The starting design is an antibody Fv that sits against a largely helical patch of a YCII-related domain-containing protein, making contact mostly through its three VH loops.

Target: MYIVSLTYHRPLEEVDNHHAEHIAWLKQYFQEGIFIASGRKNPRTGGVILVKSIERARLDSILAQDPFTAVAHYEVTEVALTSASAGFEALTSV

Starting design: VH: QVQLVQSGAEVKKPGSSVKVSCKASGGTSGLFSYSWVRQAPGQGLEYLGEVYNIDDVANYNKKFKGRVTITADKSTSTAYMELSSLRSEDTAVYYCARWDWGTGPDAPDKSYWGQGTMVTVSS VL: DVVMTQSPLSLPVTLGQPASISCRSSQSLVGKNGYNDLNWFQQRPGQSPRRLIYKASTRASGVPDRFSGSGSGTDFTLKISRVEAEDVGVYYCMQDLVVPYTFGQGTKLEIK

In silico complex, binder last:
Amino acid sequence: MYIVSLTYHRPLEEVDNHHAEHIAWLKQYFQEGIFIASGRKNPRTGGVILVKSIERARLDSILAQDPFTAVAHYEVTEVALTSASAGFEALTSV
Amino acid sequence: QVQLVQSGAEVKKPGSSVKVSCKASGGTSGLFSYSWVRQAPGQGLEYLGEVYNIDDVANYNKKFKGRVTITADKSTSTAYMELSSLRSEDTAVYYCARWDWGTGPDAPDKSYWGQGTMVTVSS
Amino acid sequence: DVVMTQSPLSLPVTLGQPASISCRSSQSLVGKNGYNDLNWFQQRPGQSPRRLIYKASTRASGVPDRFSGSGSGTDFTLKISRVEAEDVGVYYCMQDLVVPYTFGQGTKLEIK
């Protein structure tokens, strides 16, 4: 799976101008089953998207479509989770 | 299997504010939003805005610019809509709706509606 | 804002007969993924709205198969193949492509 970390480099007012289109982009890739989970960083400096294992070139193409490319930097970490607590076993198979 | 229960009817004077709550029971995960839609007596439906569970950011109908605030509290599974500077034209039933969209190519979208909250603005 | 125009606004129908409601948008409702972001709602007297159709033609869970949606771009249709007494109410189309989301004026369906 991939951990995609977004960090805003523009003011939140400018980020919020893209928010509706960013949500539409998230919805698309959740509906396709490519995005596993997402959330806002605390404090509100960015977000995190968990993505199932796909070709890296495909992931890069998907991320390029995000309207937040105008306001955020992306860091991608590929990880295979091999252990999980009881109730979180599904994390090891994505 | 989400149920939405809204707070009770309110009678308000012009210039005041109202805050309506919408408590969700069942279904706490996935990708969803809470929307607020109103219906003036004998009239159609009008969207006020929504808040997304993913980042707690709200979008608003610009018609209500500066007068509406939409929030959600995950710890209580409750969404809120506050409308300020009330006018007689704001007399309406206010509905909360929850939009759950499917994750995965075969997962259906779902929607749930609260029972509505009558807000009456009169002097 | 996207203007949604319904026709007819009043629809008297004989029980067991078909009904058809038209909705036109002031701009295309085709989203990036090729779906039409058009919904149909039913509001029975004294009740909250209920979604019947989303993405122009997908029937919501628990909605009888006598309800169907069609159309694309700017022109959409809700059809009821055989009207039943429980179908009395007001029907709304709504677009959810562009904020603010906007509703048609409503079509009041009555049994005559």
């Amino acid at each position: 799976m991939y951990i995609v970390s977004l960090t805003y480099h523009r003011p939140l007012e400018e980020v919020d101008n893209h928010h509706a289109e960013h949500i539409a982009w998230l919805k698309q890739y959740f509906q396709e089953g490519i995005f596993i989970a997402s959330g806002r960083k605390n404090p509100r400096t960015g977000g995190v998207i968990l993505v199932k294992s796909i070709e890296r070139a495909r992931l890069d193409s998907i991320l390029a479509q995000d309207p937040f490319t105008a306001v955020a930097h992306y860091e991608v970490t590929e990880v295979a989770l091999t252990s999980a607590s009881a109730g979180f076993e599904a994390l090891t198979s994505v | 299997q989400v149920q939405l229960v809204q707070s009770g009817a309110e009678v308000k004077k012009p210039g005041s504010s109202v805050k309506v709550s919408c408590k969700a029971s069942g279904g706490t995960s996935g990708l969803f939003s809470y929307s607020w839609v109103r219906q003036a007596p004998g009239q159609g439906l009008e969207y006020l805005g929504e808040v997304y569970n993913i980042d707690d950011v709200a979008n608003y109908n610009k018609k209500f610019k500066g007068r509406v605030t939409i929030t959600a509290d995950k710890s209580t599974s409750t969404a809120y809509m506050e409308l300020s500077s009330l006018r007689s034209e704001d007399t309406a039933v206010y509905y909360c709706a929850r939009w759950d969209w499917g994750t995965g190519p075969d997962a259906p979208d779902k929607s749930y509606w609260g029972q509505g909250t009558m807000v009456t603005v009169s002097s | 804002d996207v203007v949604m125009t319904q026709s007819p606004l009043s629809l008297p129908v004989t029980l067991g007969q078909p009904a058809s409601i038209s909705c036109r948008s002031s701009q295309s409702l085709v989203g990036k993924n090729g779906y039409n972001d058009l919904n149909w709602f039913q509001q029975r007297p004294g009740q909250s709205p209920r979604r019947l159709i989303y993405k122009a033609s997908t029937r919501a869970s628990g909605v009888p198969d006598r309800f169907s949606g069609s159309g694309s771009g700017t022109d959409f249709t809700l059809k009821i193949s055989r009207v039943e007494a429980e179908d009395v109410g007001v029907y709304y189309c709504m677009q959810d492509l562009v904020v603010p989301y906007t509703f048609g004026q409503g079509t009041k369906l009555e049994i005559k």

All structures and effects described here are predictions from a structural model, plausible but not verified by experiment. Binder residues are marked VH or VL and numbered sequentially along each chain.

In CDR-H1, VH Leu31 rests against the target's Lys27 and Phe30. CDR-H2 covers target His19, Ile23 and Leu26 and reaches Ser38 and Arg40 on a strand. CDR-H3 lies along target Lys27, Phe30 and Gln31, while VL Asn33 touches target Gln28. Each trial makes one or two swaps in the best design so far, called the parent.

Trial 1 puts lysine in place of VH Val57, which leans on target His19. The result is a predicted loss, so valine stays. Lysine keeps that contact and forms a salt bridge with target Asp16, but also comes near target Arg44. Repulsion between the positive charges may outweigh the new pairing.

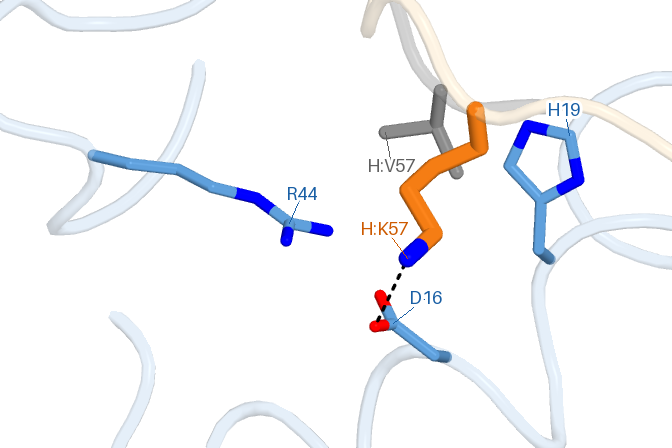
Lysine (orange) in place of VH Val57 (gray), with target Asp16, His19 and Arg44 (blue). Only one of the repeated predictions is pictured each time, with dashes for its possible hydrogen bonds; the description keeps to bonds found in a majority of the models.

Trial 2 tries threonine in place of VH Asn59, which grazes target His19 and Ala20. The prediction hardly moves, and the parent stands. Threonine brushes only His19, and probably neither side chain contributes much.

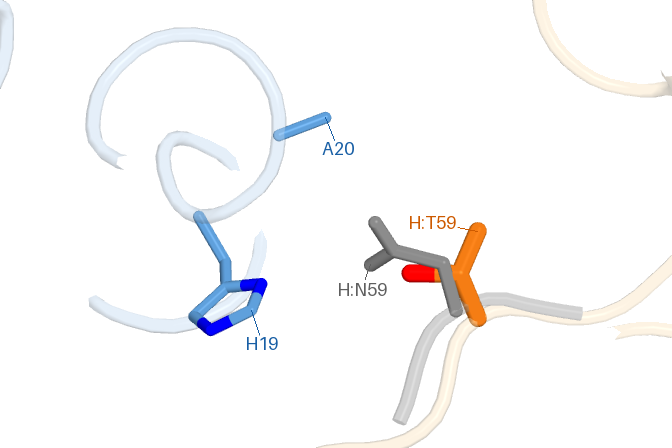
Threonine in place of VH Asn59, with target His19 and Ala20.

In trial 3, lysine goes in place of VH Asp56, at the fringe of target Arg40. A loss is predicted, and aspartate is kept. Lysine finds no lasting contact, and VH Ile54 slips off target Leu26. An acidic side chain likely suits the neighborhood of an arginine better than another positive charge.

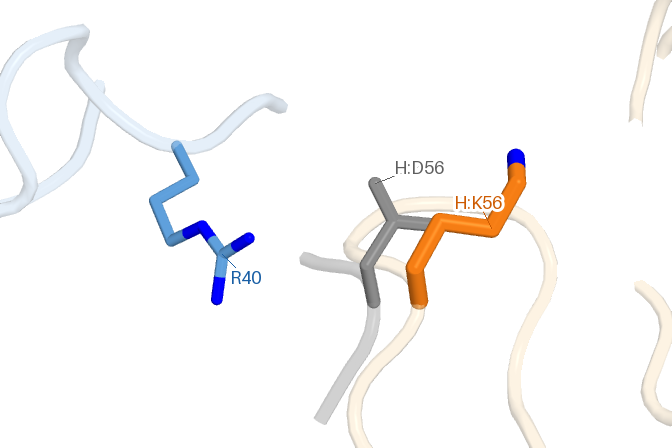
Lysine in place of VH Asp56, with target Arg40.

Trial 4 combines serine in place of VH Thr103 with asparagine in place of VH Gly104. The threonine lies against target Phe30, and the glycine hydrogen-bonds, backbone to backbone, with target Phe30 and Gln31. The predicted loss is large, and both swaps are dropped. The Fv can no longer be placed reliably on the target. Losing threonine's methyl group or glycine's flexibility could be responsible, but this trial cannot separate them.

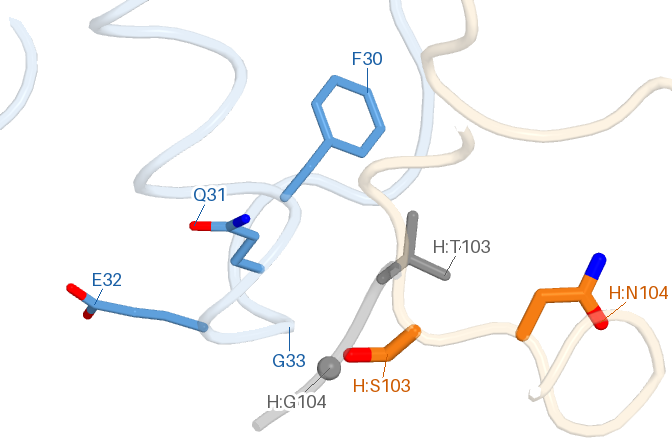
Serine and asparagine in place of VH Thr103 and Gly104, with target Phe30, Gln31, Glu32 and Gly33.

Trial 5 sets phenylalanine in place of VH Leu31, which contacts target Lys27 and Phe30. This brings a predicted gain and becomes the parent. The ring keeps both contacts and adds target Ile23 and Leu26, probably filling this mostly nonpolar helix face more completely. Meanwhile VH Ile54 shifts from target Leu26 to Ile23, and VH Gly104 loses its bond to target Gln31.

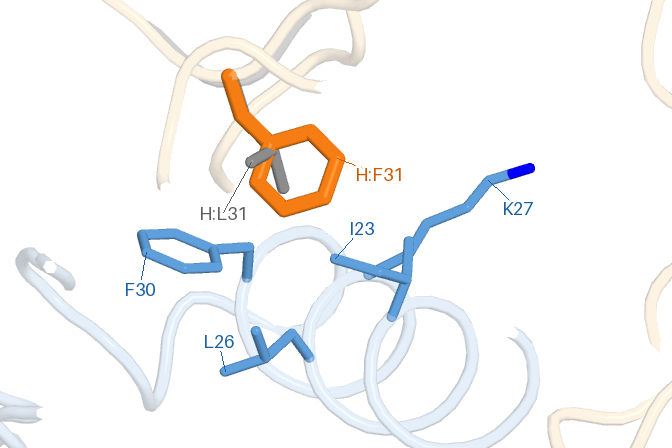
Phenylalanine in place of VH Leu31, with target Ile23, Leu26, Lys27 and Phe30.

Trial 6 uses asparagine in place of VH Asp109, which only skims target Gln31. It comes out as a predicted loss and is discarded. Asparagine, similar in shape but uncharged, skims the same residue, so the contacts do not explain the result.

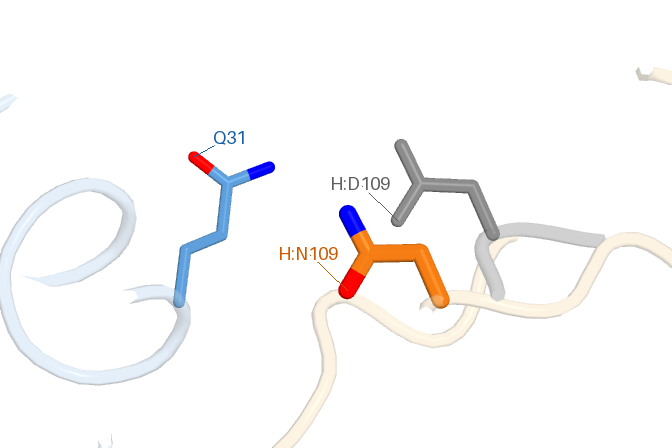
Asparagine in place of VH Asp109, with target Gln31.

Trial 7 moves to CDR-L1, with leucine in place of VL Val30, which has no consistent partner on the target. The prediction is essentially unchanged, and valine remains. Although VH Gly104 regains its bond to target Gln31, leucine finds no partner either, suggesting that this position lies outside the interface.

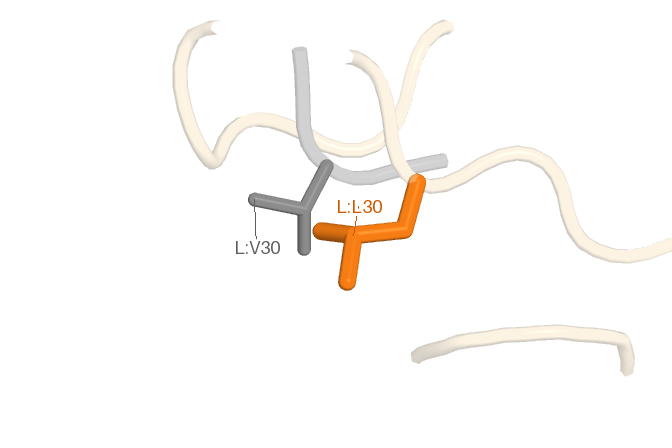
Leucine in place of VL Val30, with no target residue near enough to draw.

Trial 8 tests asparagine in place of VH Gly104 by itself. In this parent, the glycine bonds to the backbone of target Phe30. A large predicted loss follows, so glycine stays. Asparagine makes no stable contact, and the interface rearranges: VH Trp101 engages target Gln31 and VL Asp96 bonds to target Lys27, while VH Tyr52 leaves target His19 and VH Asp55 leaves target Arg40. Glycine allows tight approaches and unusual backbone angles, which this loop may need. This swap could also account for much of the loss in trial 4.

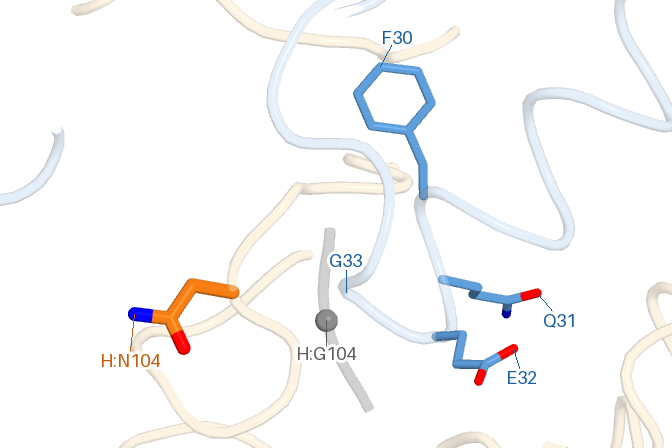
Asparagine in place of VH Gly104, with target Phe30, Gln31, Glu32 and Gly33.

Trial 9 puts serine in place of VH Asp55, which nestles against target His19 and Arg40, with a hydrogen bond to the first and a backbone hydrogen bond to the second. The swap is rejected with a large predicted loss. No dependable binding arrangement emerges, presumably because the shorter, neutral serine cannot link helix and strand as aspartate does.

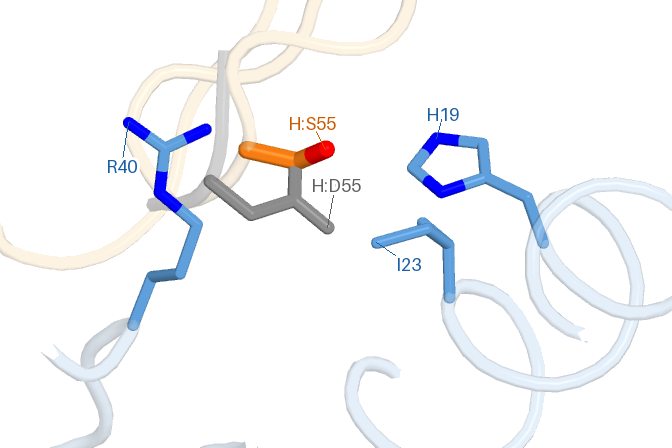
Serine in place of VH Asp55, with target His19, Ile23 and Arg40.

In trial 10, glutamate goes in place of VH Asp109, which just reaches target Gln31. Neither gain nor loss is predicted, and the parent is retained. The longer side chain hydrogen-bonds to Gln31, and VH Trp101 adds a backbone bond to the same residue, without evident benefit. Read alongside trial 6, this suggests that negative charge matters more here than reach.

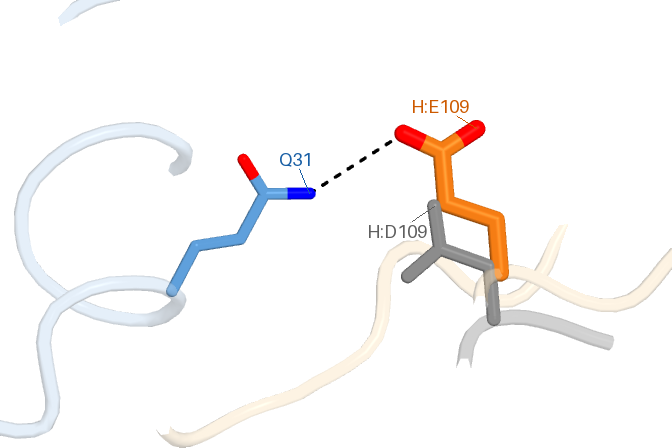
Glutamate in place of VH Asp109, with target Gln31.

Trial 11 tries glycine in place of VH Tyr52, whose ring covers target His19 and Ile23. The outcome is a predicted loss, and tyrosine is kept. Glycine holds neither contact, and VH Asp55 loses its packing against target His19 and its backbone bond to target Arg40, though VH Gly104 recovers its bond to target Gln31. The ring probably both buries target surface and steadies CDR-H2.

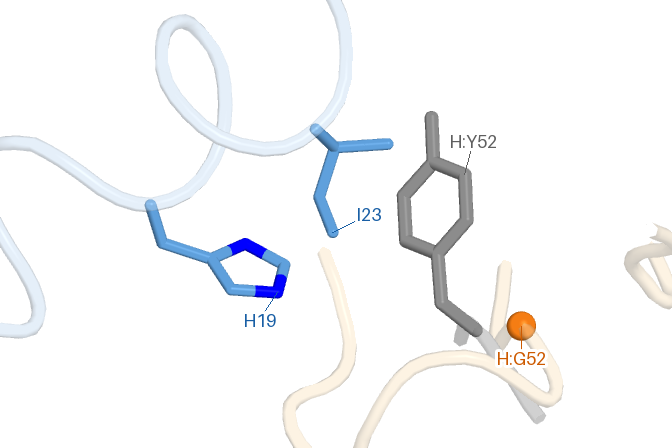
Glycine in place of VH Tyr52, with target His19 and Ile23.

Trial 12 pairs valine in place of VH Ile54 with phenylalanine in place of VH Trp101. The old residues touch target Ile23 and Lys27, respectively. Together the swaps yield a predicted gain, and both are carried forward. Valine settles against target Ser38, phenylalanine stays on Lys27, and VH Gly104 again bonds to target Gln31. Smaller hydrophobic side chains may let the loops seat more comfortably, but neither swap can be credited alone.

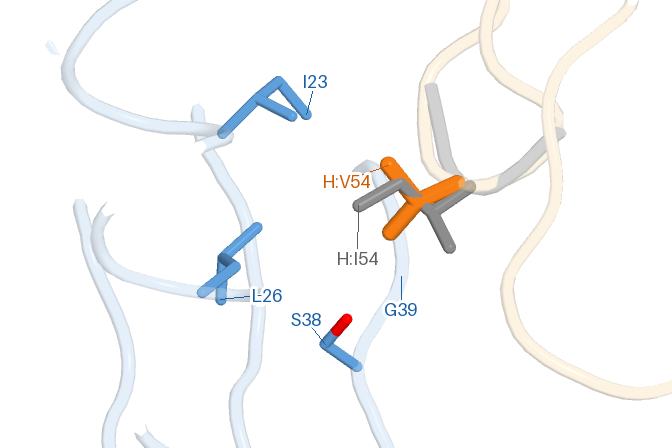
Valine in place of VH Ile54, with target Ile23, Leu26, Ser38 and Gly39.

Trial 13 introduces histidine in place of VH Pro105, which lightly brushes target Gln31, Glu32 and Gly33. A predicted loss leaves the parent as it is. Histidine makes the same faint contacts, so they offer no explanation. Proline restricts the backbone and may help shape the turn beside VH Gly104.

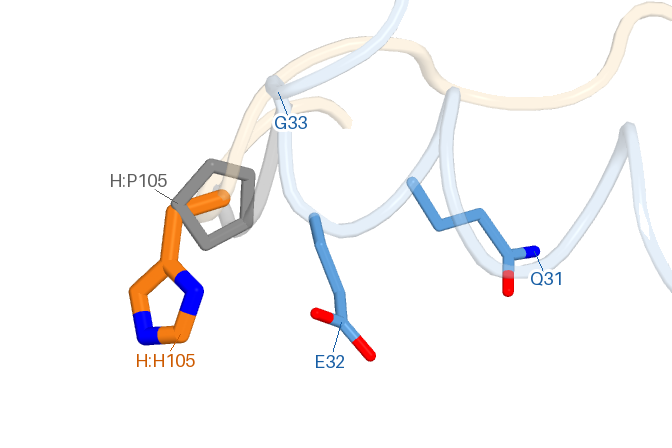
Histidine in place of VH Pro105, with target Gln31, Glu32 and Gly33.

Trial 14 has alanine in place of VH Ser111, which makes no sustained contact with the target. The two designs are predicted to be about level, and serine stays. Alanine is equally out of reach, and the hydroxyl appears to matter little.

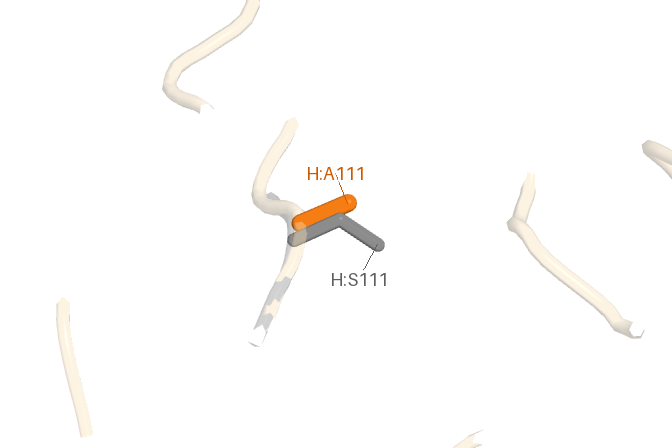
Alanine in place of VH Ser111, with no target residue near enough to draw.

Trial 15 puts alanine in place of VH Gly102, which has only glancing contact with target Phe30 and Gln31. A gain is predicted, making this the new parent. Alanine presses against Gln31 and forms a backbone-to-backbone hydrogen bond with it, as VH Gly104 gives up its own. VH Val54 also gains a bond to the backbone of target Arg40. The added methyl group likely fills a small gap while limiting the loop's freedom.

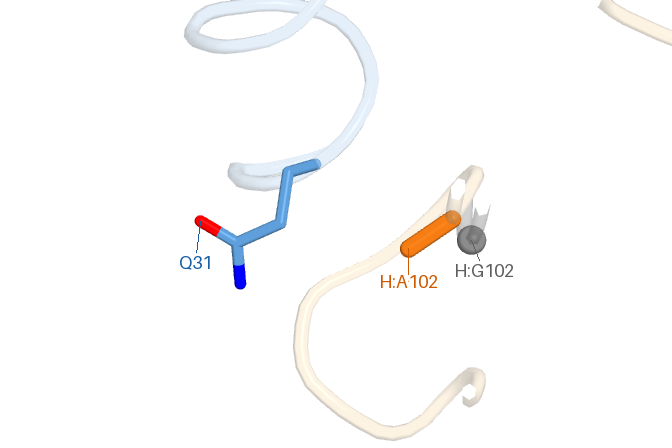
Alanine in place of VH Gly102, with target Gln31.

Trial 16 combines methionine in place of VH Phe31 with glycine in place of VH Ala102. The ring spans target Ile23, Leu26, Lys27 and Phe30, while the alanine touches and bonds to target Gln31. The pair gives a large predicted loss and is set aside. Methionine reaches the same residues as the ring, but glycine lets go of Gln31, whose backbone bond returns to VH Gly104. Undoing trial 15 probably explains part of the loss. Flexible methionine may also fit less snugly than a flat ring, though it is not tested alone.

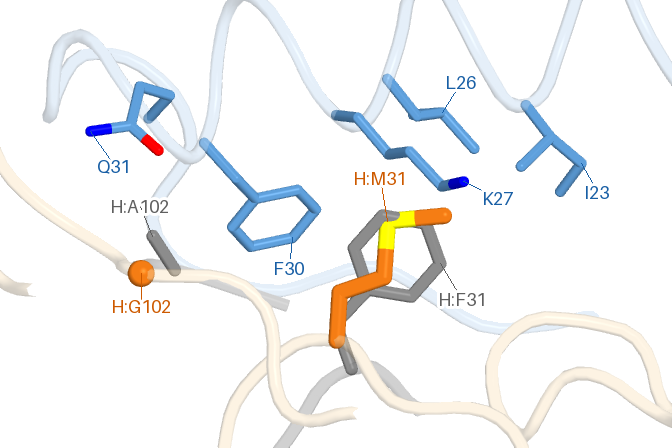
Methionine and glycine in place of VH Phe31 and Ala102, with target Ile23, Leu26, Lys27, Phe30 and Gln31.

The best design overall comes from trial 15 and carries VH Phe31, Val54, Phe101 and Ala102, with VL unchanged. It shows a large predicted gain over the start, and its interface is modelled with confidence.

Final design: VH: QVQLVQSGAEVKKPGSSVKVSCKASGGTSGFFSYSWVRQAPGQGLEYLGEVYNVDDVANYNKKFKGRVTITADKSTSTAYMELSSLRSEDTAVYYCARWDFATGPDAPDKSYWGQGTMVTVSS VL: DVVMTQSPLSLPVTLGQPASISCRSSQSLVGKNGYNDLNWFQQRPGQSPRRLIYKASTRASGVPDRFSGSGSGTDFTLKISRVEAEDVGVYYCMQDLVVPYTFGQGTKLEIK

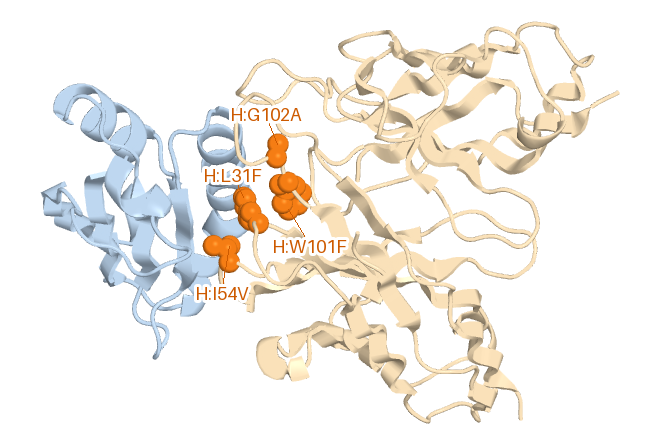
The final complex, with the target pale blue, the binder pale orange and the side chains that differ from the start as orange spheres.

Against this target, the predictions favor aromatic rings along the helical face: VH Phe31 over target Ile23, Leu26, Lys27 and Phe30, and VH Tyr52 over target His19 and Ile23. The smaller hydrophobic residues VH Val54 and Phe101 are favored as a pair. Around target His19 and Arg40, the preference is for acidic side chains, with VH Asp55 linking the two and VH Asp56 forming a salt bridge to Arg40 in the final design, beside nonpolar VH Val57. At target Phe30 and Gln31, the predictions favor a close backbone approach, with alanine at VH 102 and glycine at VH 104, flanked by the original VH Thr103 and Pro105. They disfavor lysine at VH 56 or 57, stripping the ring from VH 52, removing the charge at VH 55 or 109, and disturbing the glycine and proline at VH 104 and 105.